# Fitting a minibinder to the helices of an ESAT-6-like protein

The ESAT-6-like protein from Mycobacteroides poses a problem of mixed chemistry. Its long helices carry leucines and tryptophans among histidines and charged residues, so a binder has to cover greasy surface while accommodating the polar groups beside it.

Target sequence: MADQRLRVSTTALEQGARELRQHHRTIETAVTEIHRRAEALRSVWTGAAANDAATAWDDLRKALTSHLDALSEHAELLSKTATLHAHQEELTTQAIDSTNS

Starting binder, with 79 residues and three helices: MAKVKKLLKKASKISTSSLESLIKAIKVLLDALEELVDVMVEQGKDLSKEDKKELKEIQKIVKKEVKKIRKELKKLENN

Co-folded model of the target and the binder:
């Protein structure tokens, strides 16, 4: 019961994490391009507002990357947990069979 | 910009220890990202024609990808 629920949730989480990594890479590329263009625009687009936007952009980029990485770590941990539970159940079954023989 | 900073602070207060709270934090960060690109396009309206066009194209791409990510997060919430 718990093993099957964990396995279903882990499969959906693994698939979602892989798709999120794909979309995260696309967003990261767009974010990097915006940052690159913002750097090029600094000679024309100056002042506290421009600097403020660049700082916020860096903070947001780092936060997004960190949180998406944490999402992958959650998926990876759940996959490992499901594998461990399946292995433990296999060992328990073998021990029961040995006792009954 | 104030809205962006408020959203970033809100996200930083959300725990990442559970999947549900992590998804919630990511959603807030996506809101901040959309707000930031809108502000950048508005701040860049006095730039060259080519630079403005590039900023708007990047805004379009970012919003498209944010929408895709939101759909994926919804799948995770439902399962």
């Amino acid at each position: 019961m718990a093993d099957q629920r964990l396995r279903v949730s882990t499969t959906a989480l693994e698939q979602g994490a892989r798709e999120l990594r794909q979309h995260h890479r696309t967003i990261e590329t767009a974010v990097t391009e915006i940052h690159r263009r913002a750097e090029a625009l600094r000679s024309v687009w100056t002042g506290a507002a421009a600097n403020d936007a660049a700082t916020a952009w860096d903070d947001l980029r780092k936060a997004l990357t960190s949180h998406l990485d944490a999402l992958s770590e959650h998926a990876e941990l759940l996959s490992k947990t499901a594998t461990l539970h399946a292995h433990q159940e296999e060992l328990t079954t073998q021990a029961i069979d040995s006792t009954n023989s | 910009m104030a809205k962006v900073k408020k959203l970033l602070k809100k996200a930083s207060k959300i725990s990442t220890s559970s999947l549900e709270s992590l998804i919630k934090a990511i959603k807030v960060l996506l809101d901040a990202l959309e707000e930031l690109v809108d502000v950048m396009v508005e701040q860049g309206k006095d730039l060259s024609k080519e630079d403005k066009k590039e900023l708007k194209e990047i805004q379009k791409i970012v919003k498209k990808e944010v929408k895709k990510i939101r759909k994926e997060l919804k799948k995770l919430e439902n399962n």

All structures and binding outcomes here were computed, and none was tested by experiment. Each step changed the running best and was compared with it. Changes always refer to the binder, and the residues they touched belong to the target.

## The hydrophobic middle and helix 1

Step 1 combined Leu33Phe and Leu55Ala. Leu33, on helix 2, lay against the target's Trp57, Leu60 and Leu64, while Leu55, on helix 3, only grazed Leu41. The pair was predicted to boost binding and became the running best. Phe33 kept the old partners and added Ile34 and His35, Ala55 remained marginal, and the binder's Glu54 lost its salt bridge to Arg37. This step alone could not show which change helped.

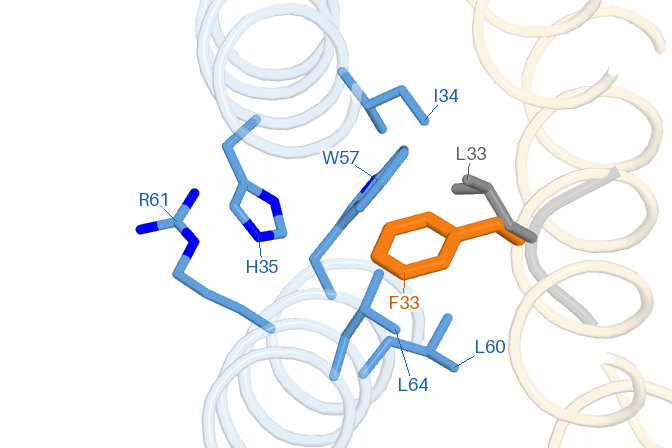
Leu33Phe near target Ile34, His35, Trp57 and Leu60, with the old binder overlaid on the new pose (old side chain gray, new orange, target blue). Each close-up shows one of several predicted models, with close polar atoms joined by dashes; the text follows the consensus of the predictions, so the two can differ.

Step 2 tried Leu8Trp and Thr16Ile. Leu8, on helix 1, touched Asp59 and Leu60, and Thr16, in the following loop, touched His67 and made a backbone hydrogen bond to His74. Predicted binding diminished sharply, and the pair was dropped. No reliable pose emerged, so any reason is a guess: tryptophan may have been too bulky, or isoleucine may have disturbed the loop.

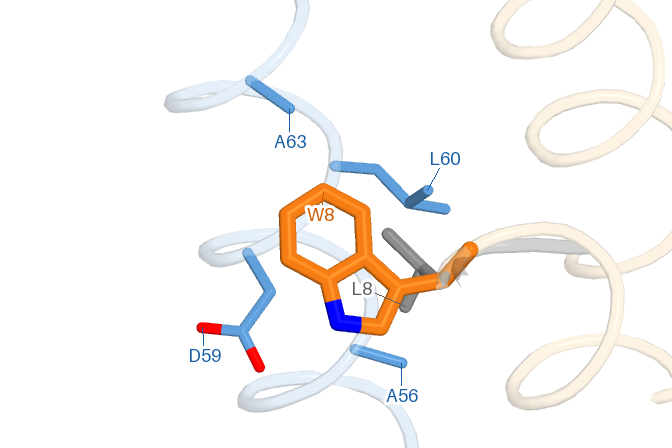
Leu8Trp with target Ala56, Asp59, Leu60 and Ala63.

Step 3, Met1Leu, altered the binder's first residue, which rested on Asp52 and Ala53. Predicted binding was essentially unchanged, so methionine stayed. Leucine reached the same partners, suggesting that either nonpolar chain could cover this edge.

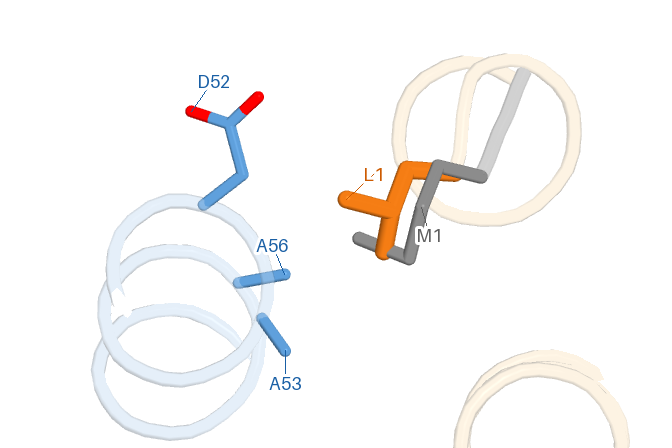
Met1Leu beside target Asp52, Ala53 and Ala56.

## Along helix 3

Step 4 introduced Ile61Arg and Glu72Arg. Ile61 had leaned on Arg37, while Glu72 hydrogen-bonded to His23 and touched Thr26 and Ile27. Together they were predicted to diminish binding and were set aside. Arg61 formed a salt bridge with Glu33, and Arg72 with Glu19, but the pose shifted and the binder's Phe33 left Ile34. The new charge pairs apparently did not repay the loss of the earlier fit.

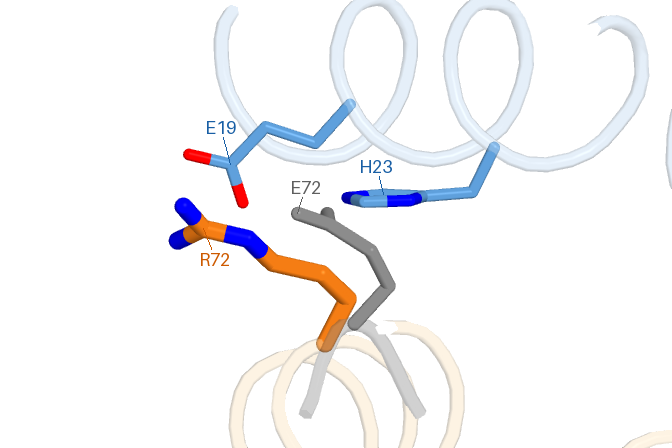
Glu72Arg near target Glu19 and His23, with the old binder overlaid on the new pose.

In step 5, Ile58Met replaced a side chain lying against Arg37, Ala40 and Leu41. It made little difference to predicted binding, and isoleucine remained. Methionine gave up Ala40 but held Arg37 and Leu41, probably doing much the same hydrophobic job.

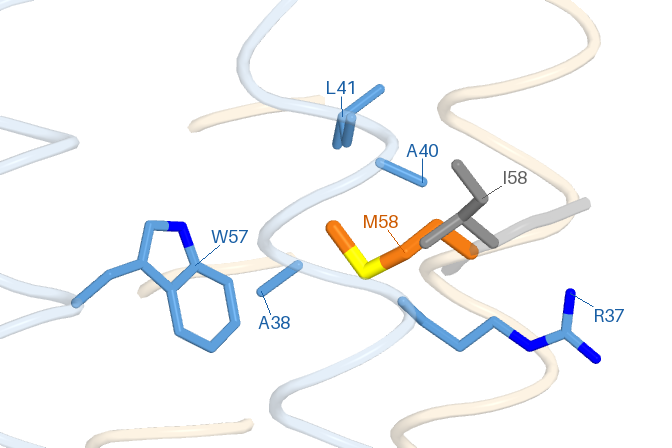
Ile58Met among target Arg37, Ala40 and Leu41.

## The face of helix 2

Step 6 bundled Thr16Ser, Leu22Ile, Phe33Ile and Met40Lys. Thr16 had engaged His67 and His74, and Leu22 touched His67, Ala70 and Leu71. Phe33 covered the patch around Trp57, while Met40 met Leu41, Trp45 and Ala53. The set was predicted to diminish binding greatly and was discarded. The binder took a different pose, with Ile22 on Ala63 and Leu64, Ile33 on Trp45 and Ala53, and no lasting partners for Ser16 or Lys40. A charge in a greasy site, or isoleucine's branching close to the backbone, could have spoiled the original fit.

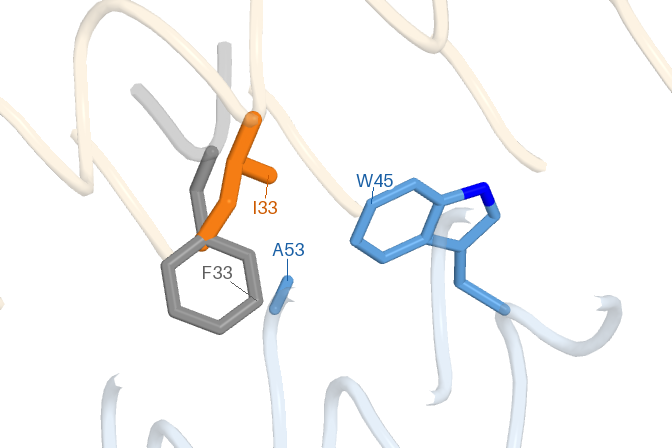
Phe33Ile with target Trp45 and Ala53, the old binder overlaid on the new pose.

Step 7 made Phe33Leu alone, removing the ring that touched Ile34, His35, Trp57, Leu60 and Leu64. This return to leucine was predicted to boost binding and was carried forward. Leu33 touched Ile34, Trp57 and Leu60, a smaller footprint that does not itself explain the gain, though leucine may have fitted more comfortably. The running best now differed from the start only by Leu55Ala, which points to that change as the helpful part of step 1.

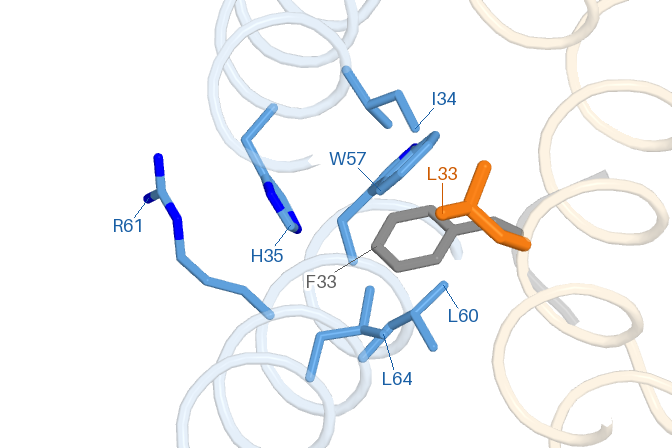
Phe33Leu facing target Ile34, Trp57, Leu60 and Leu64.

Leu22Tyr, in step 8, put an aromatic ring where leucine had met His67, Ala70 and Leu71. Predicted binding diminished, so leucine stayed. Tyrosine traded Leu71 for His74, and the binder's Thr16 lost its backbone hydrogen bond to that histidine. The larger side chain may have crowded the loop away.

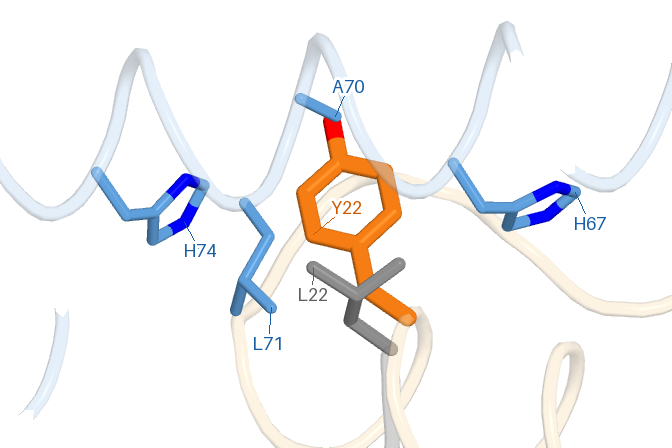
Leu22Tyr beside target His67, Ala70, Leu71 and His74.

## The flanks and the target's Trp45 loop

Step 9 paired Leu8Ile with Gly44Met. Leu8 sat on Leu60, and Gly44, at the end of helix 2, scarcely reached Trp45. Predicted binding held level, and neither change was kept. Ile8 retained Leu60, while Met44 covered Leu41 and Trp45. The binder's Leu47 lost Trp45, however, so one contact may simply have replaced another.

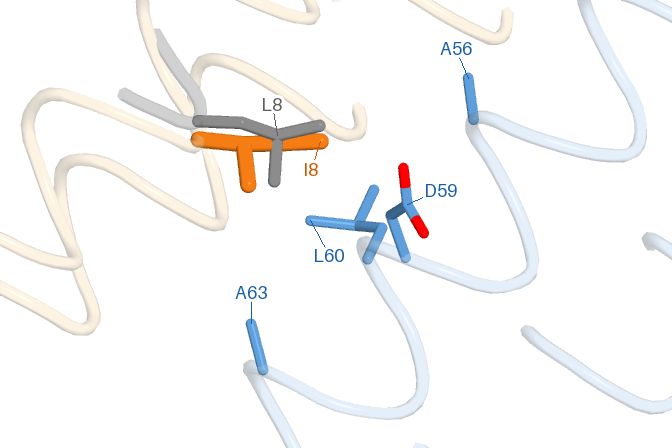
Leu8Ile near target Ala56, Asp59, Leu60 and Ala63.

Step 10 brought Met1Tyr, at the contact with Asp52 and Ala53, and Glu65Asn, where helix 3 met Ala30, Glu33 and Ile34. The combination was predicted to diminish binding and was dropped. Both new residues kept their predecessors' partners, and the binder's Leu73 gained Ile27, so the contacts leave the decline unexplained.

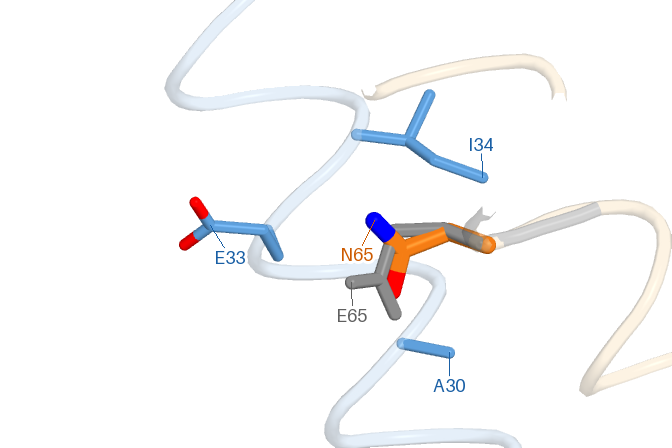
Glu65Asn opposite target Ala30, Glu33 and Ile34.

Step 11 enlarged side chains through Leu36Tyr and Leu47Trp. Leu36, on helix 2, had nestled against Ala56, Trp57 and Leu60, and loop residue Leu47 against Trp45. Binding was predicted to diminish, and both leucines stayed. Tyr36 kept Trp57 but otherwise turned to Trp45 and Ala53, while Trp47 spread over Leu41, Val44 and Trp45. The binder's Met40 lost Ala53 and Trp57, suggesting that the rings competed with existing packing.

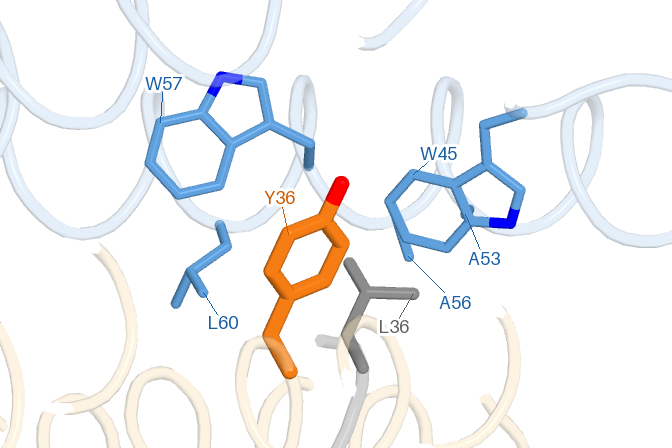
Leu36Tyr among target Trp45, Ala53, Ala56, Trp57 and Leu60.

Step 12 combined Val37Leu, on helix 2, with Asp51Thr, on helix 3. Val37 had only brushed Leu41, and Asp51 touched Val44. Predicted binding hardly moved, leaving the running best in place. Leu37 reached Trp57 and Thr51 stayed on Val44, a contact that apparently needed no charge.

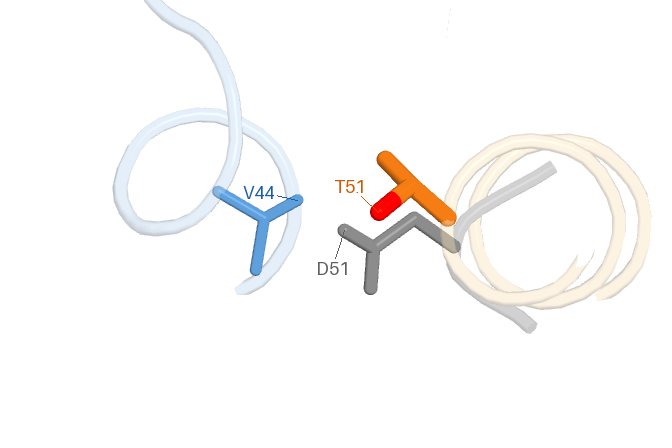
Asp51Thr next to target Val44.

## From the target's histidines to Leu41

Step 13 was Ile26Leu, at a helix 2 position touching His67. With predicted binding about the same, it was not retained. Leucine also touched His67, and presumably offered it nothing chemically new.

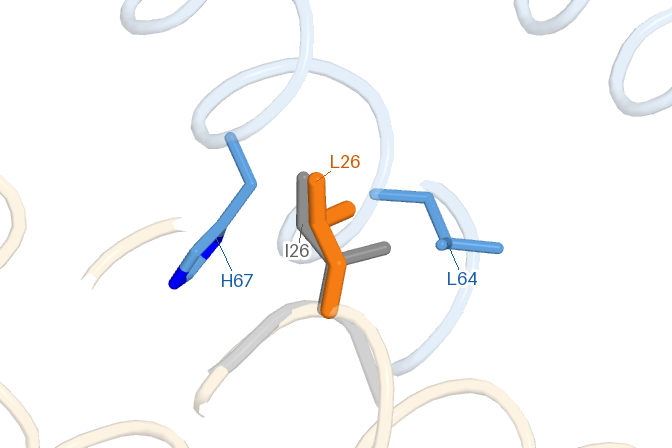
Ile26Leu near target Leu64 and His67.

Step 14 made Thr16Ser, Ile26Glu, Leu33Glu and Ile58Leu. Thr16 had bonded to His74 and Ile26 touched His67. Leu33 lay on Ile34, Trp57 and Leu60, and Ile58 on Arg37, Ala40 and Leu41. These changes were predicted to diminish binding severely and were discarded. The binder could not be placed with confidence. Burying a charge at position 33 is a plausible cause, since a carboxylate gives up water at great cost, but no change was isolated.

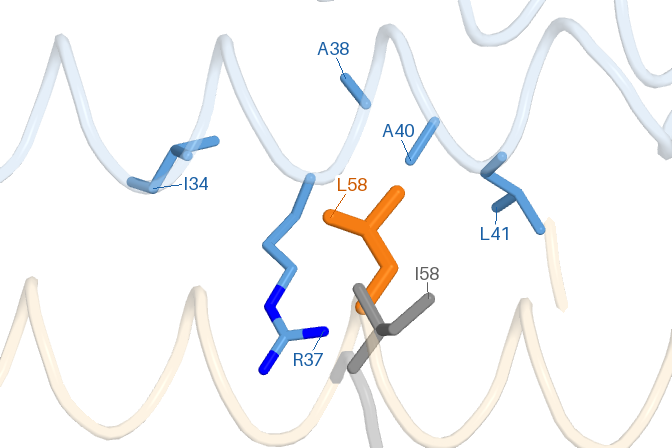
Ile58Leu with target Ile34, Arg37, Ala40 and Leu41.

Step 15 made Thr16Ser, Ile26Glu, Ala55Leu and Leu73Ile. Thr16 and Ile26 again started on His74 and His67, respectively. On helix 3, Ala55 just skimmed Leu41 and Trp45, as Leu73 did Ile27. The set was predicted to boost binding and became the running best.

Glu26 hydrogen-bonded to both His23 and His67 and lay against Ile27, while Ser16 preserved the backbone bond to His74. Leu55 settled onto Leu41 and Trp45, Ile73 only grazed His23, and the binder's Glu54 regained its salt bridge to Arg37. The link between the histidines is an attractive explanation, although the credit cannot be divided. Because Ser16 and Glu26 were tolerated here, Leu33Glu became a stronger suspect for step 14.

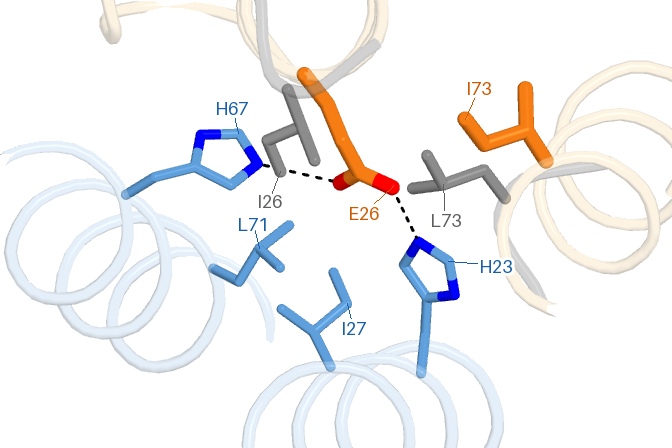
Ile26Glu and Leu73Ile with target His23, Ile27, His67 and Leu71.

In step 16, Leu55Phe enlarged the side chain resting on Leu41 and Trp45. Predicted binding stayed much as it was, and leucine was retained. Phenylalanine covered the same residues. Elsewhere the binder's Ile61 gained Glu33, while its Gln43 lost Ala49 and its Glu54 lost the salt bridge, so gains and losses may have balanced.

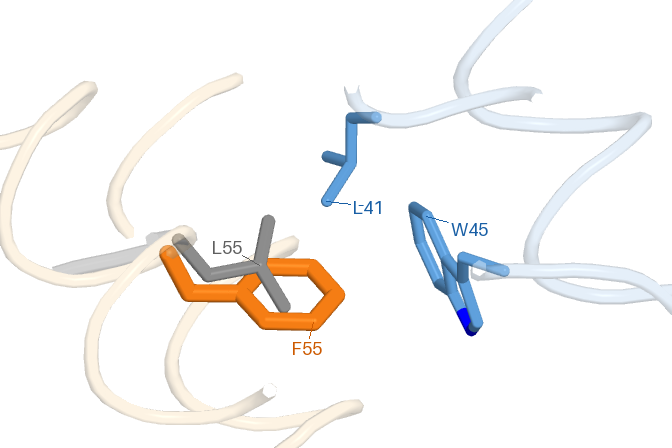
Leu55Phe against target Leu41 and Trp45.

## The whole interface

The best design overall came from step 15: MAKVKKLLKKASKISSSSLESLIKAEKVLLDALEELVDVMVEQGKDLSKEDKKELKEIQKIVKKEVKKIRKEIKKLENN

Positions 33 and 55 had both returned to leucine, leaving Thr16Ser, Ile26Glu and Leu73Ile as the net changes. Together they were predicted to boost binding greatly over the start, with a confidently modelled interface.

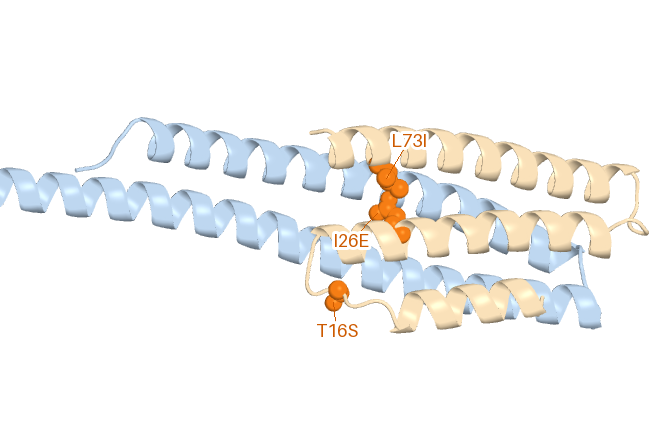
The final complex, with the target pale blue, the binder pale orange and side chains that differ from the start as orange spheres.

The predictions favored a hydrophobic stripe on binder helix 2, with Leu22, Leu29, Leu33, Leu36 and Met40 following the target from His74 past Leu60 and Trp57 to Trp45. The binder's Leu8, Leu47 and Ile58 added nonpolar cover alongside it, while position 55 accepted side chains of quite different sizes. Around the target's histidines, the favored design was polar: Glu26 bonded to His23 and His67, Glu72 to His23 and Thr26, and residue 16 made a backbone bond to His74.

The predictions disfavored tyrosine at binder position 22 and phenylalanine at 33 relative to leucine. Less certainly, because the changes came in groups, they also argued against large rings at 8, 36 and 47, charges at 33 and 40, and arginines at 61 and 72. Overall they favored medium-sized nonpolar side chains over the greasy middle, with hydrogen-bond partners where the histidines could reach them.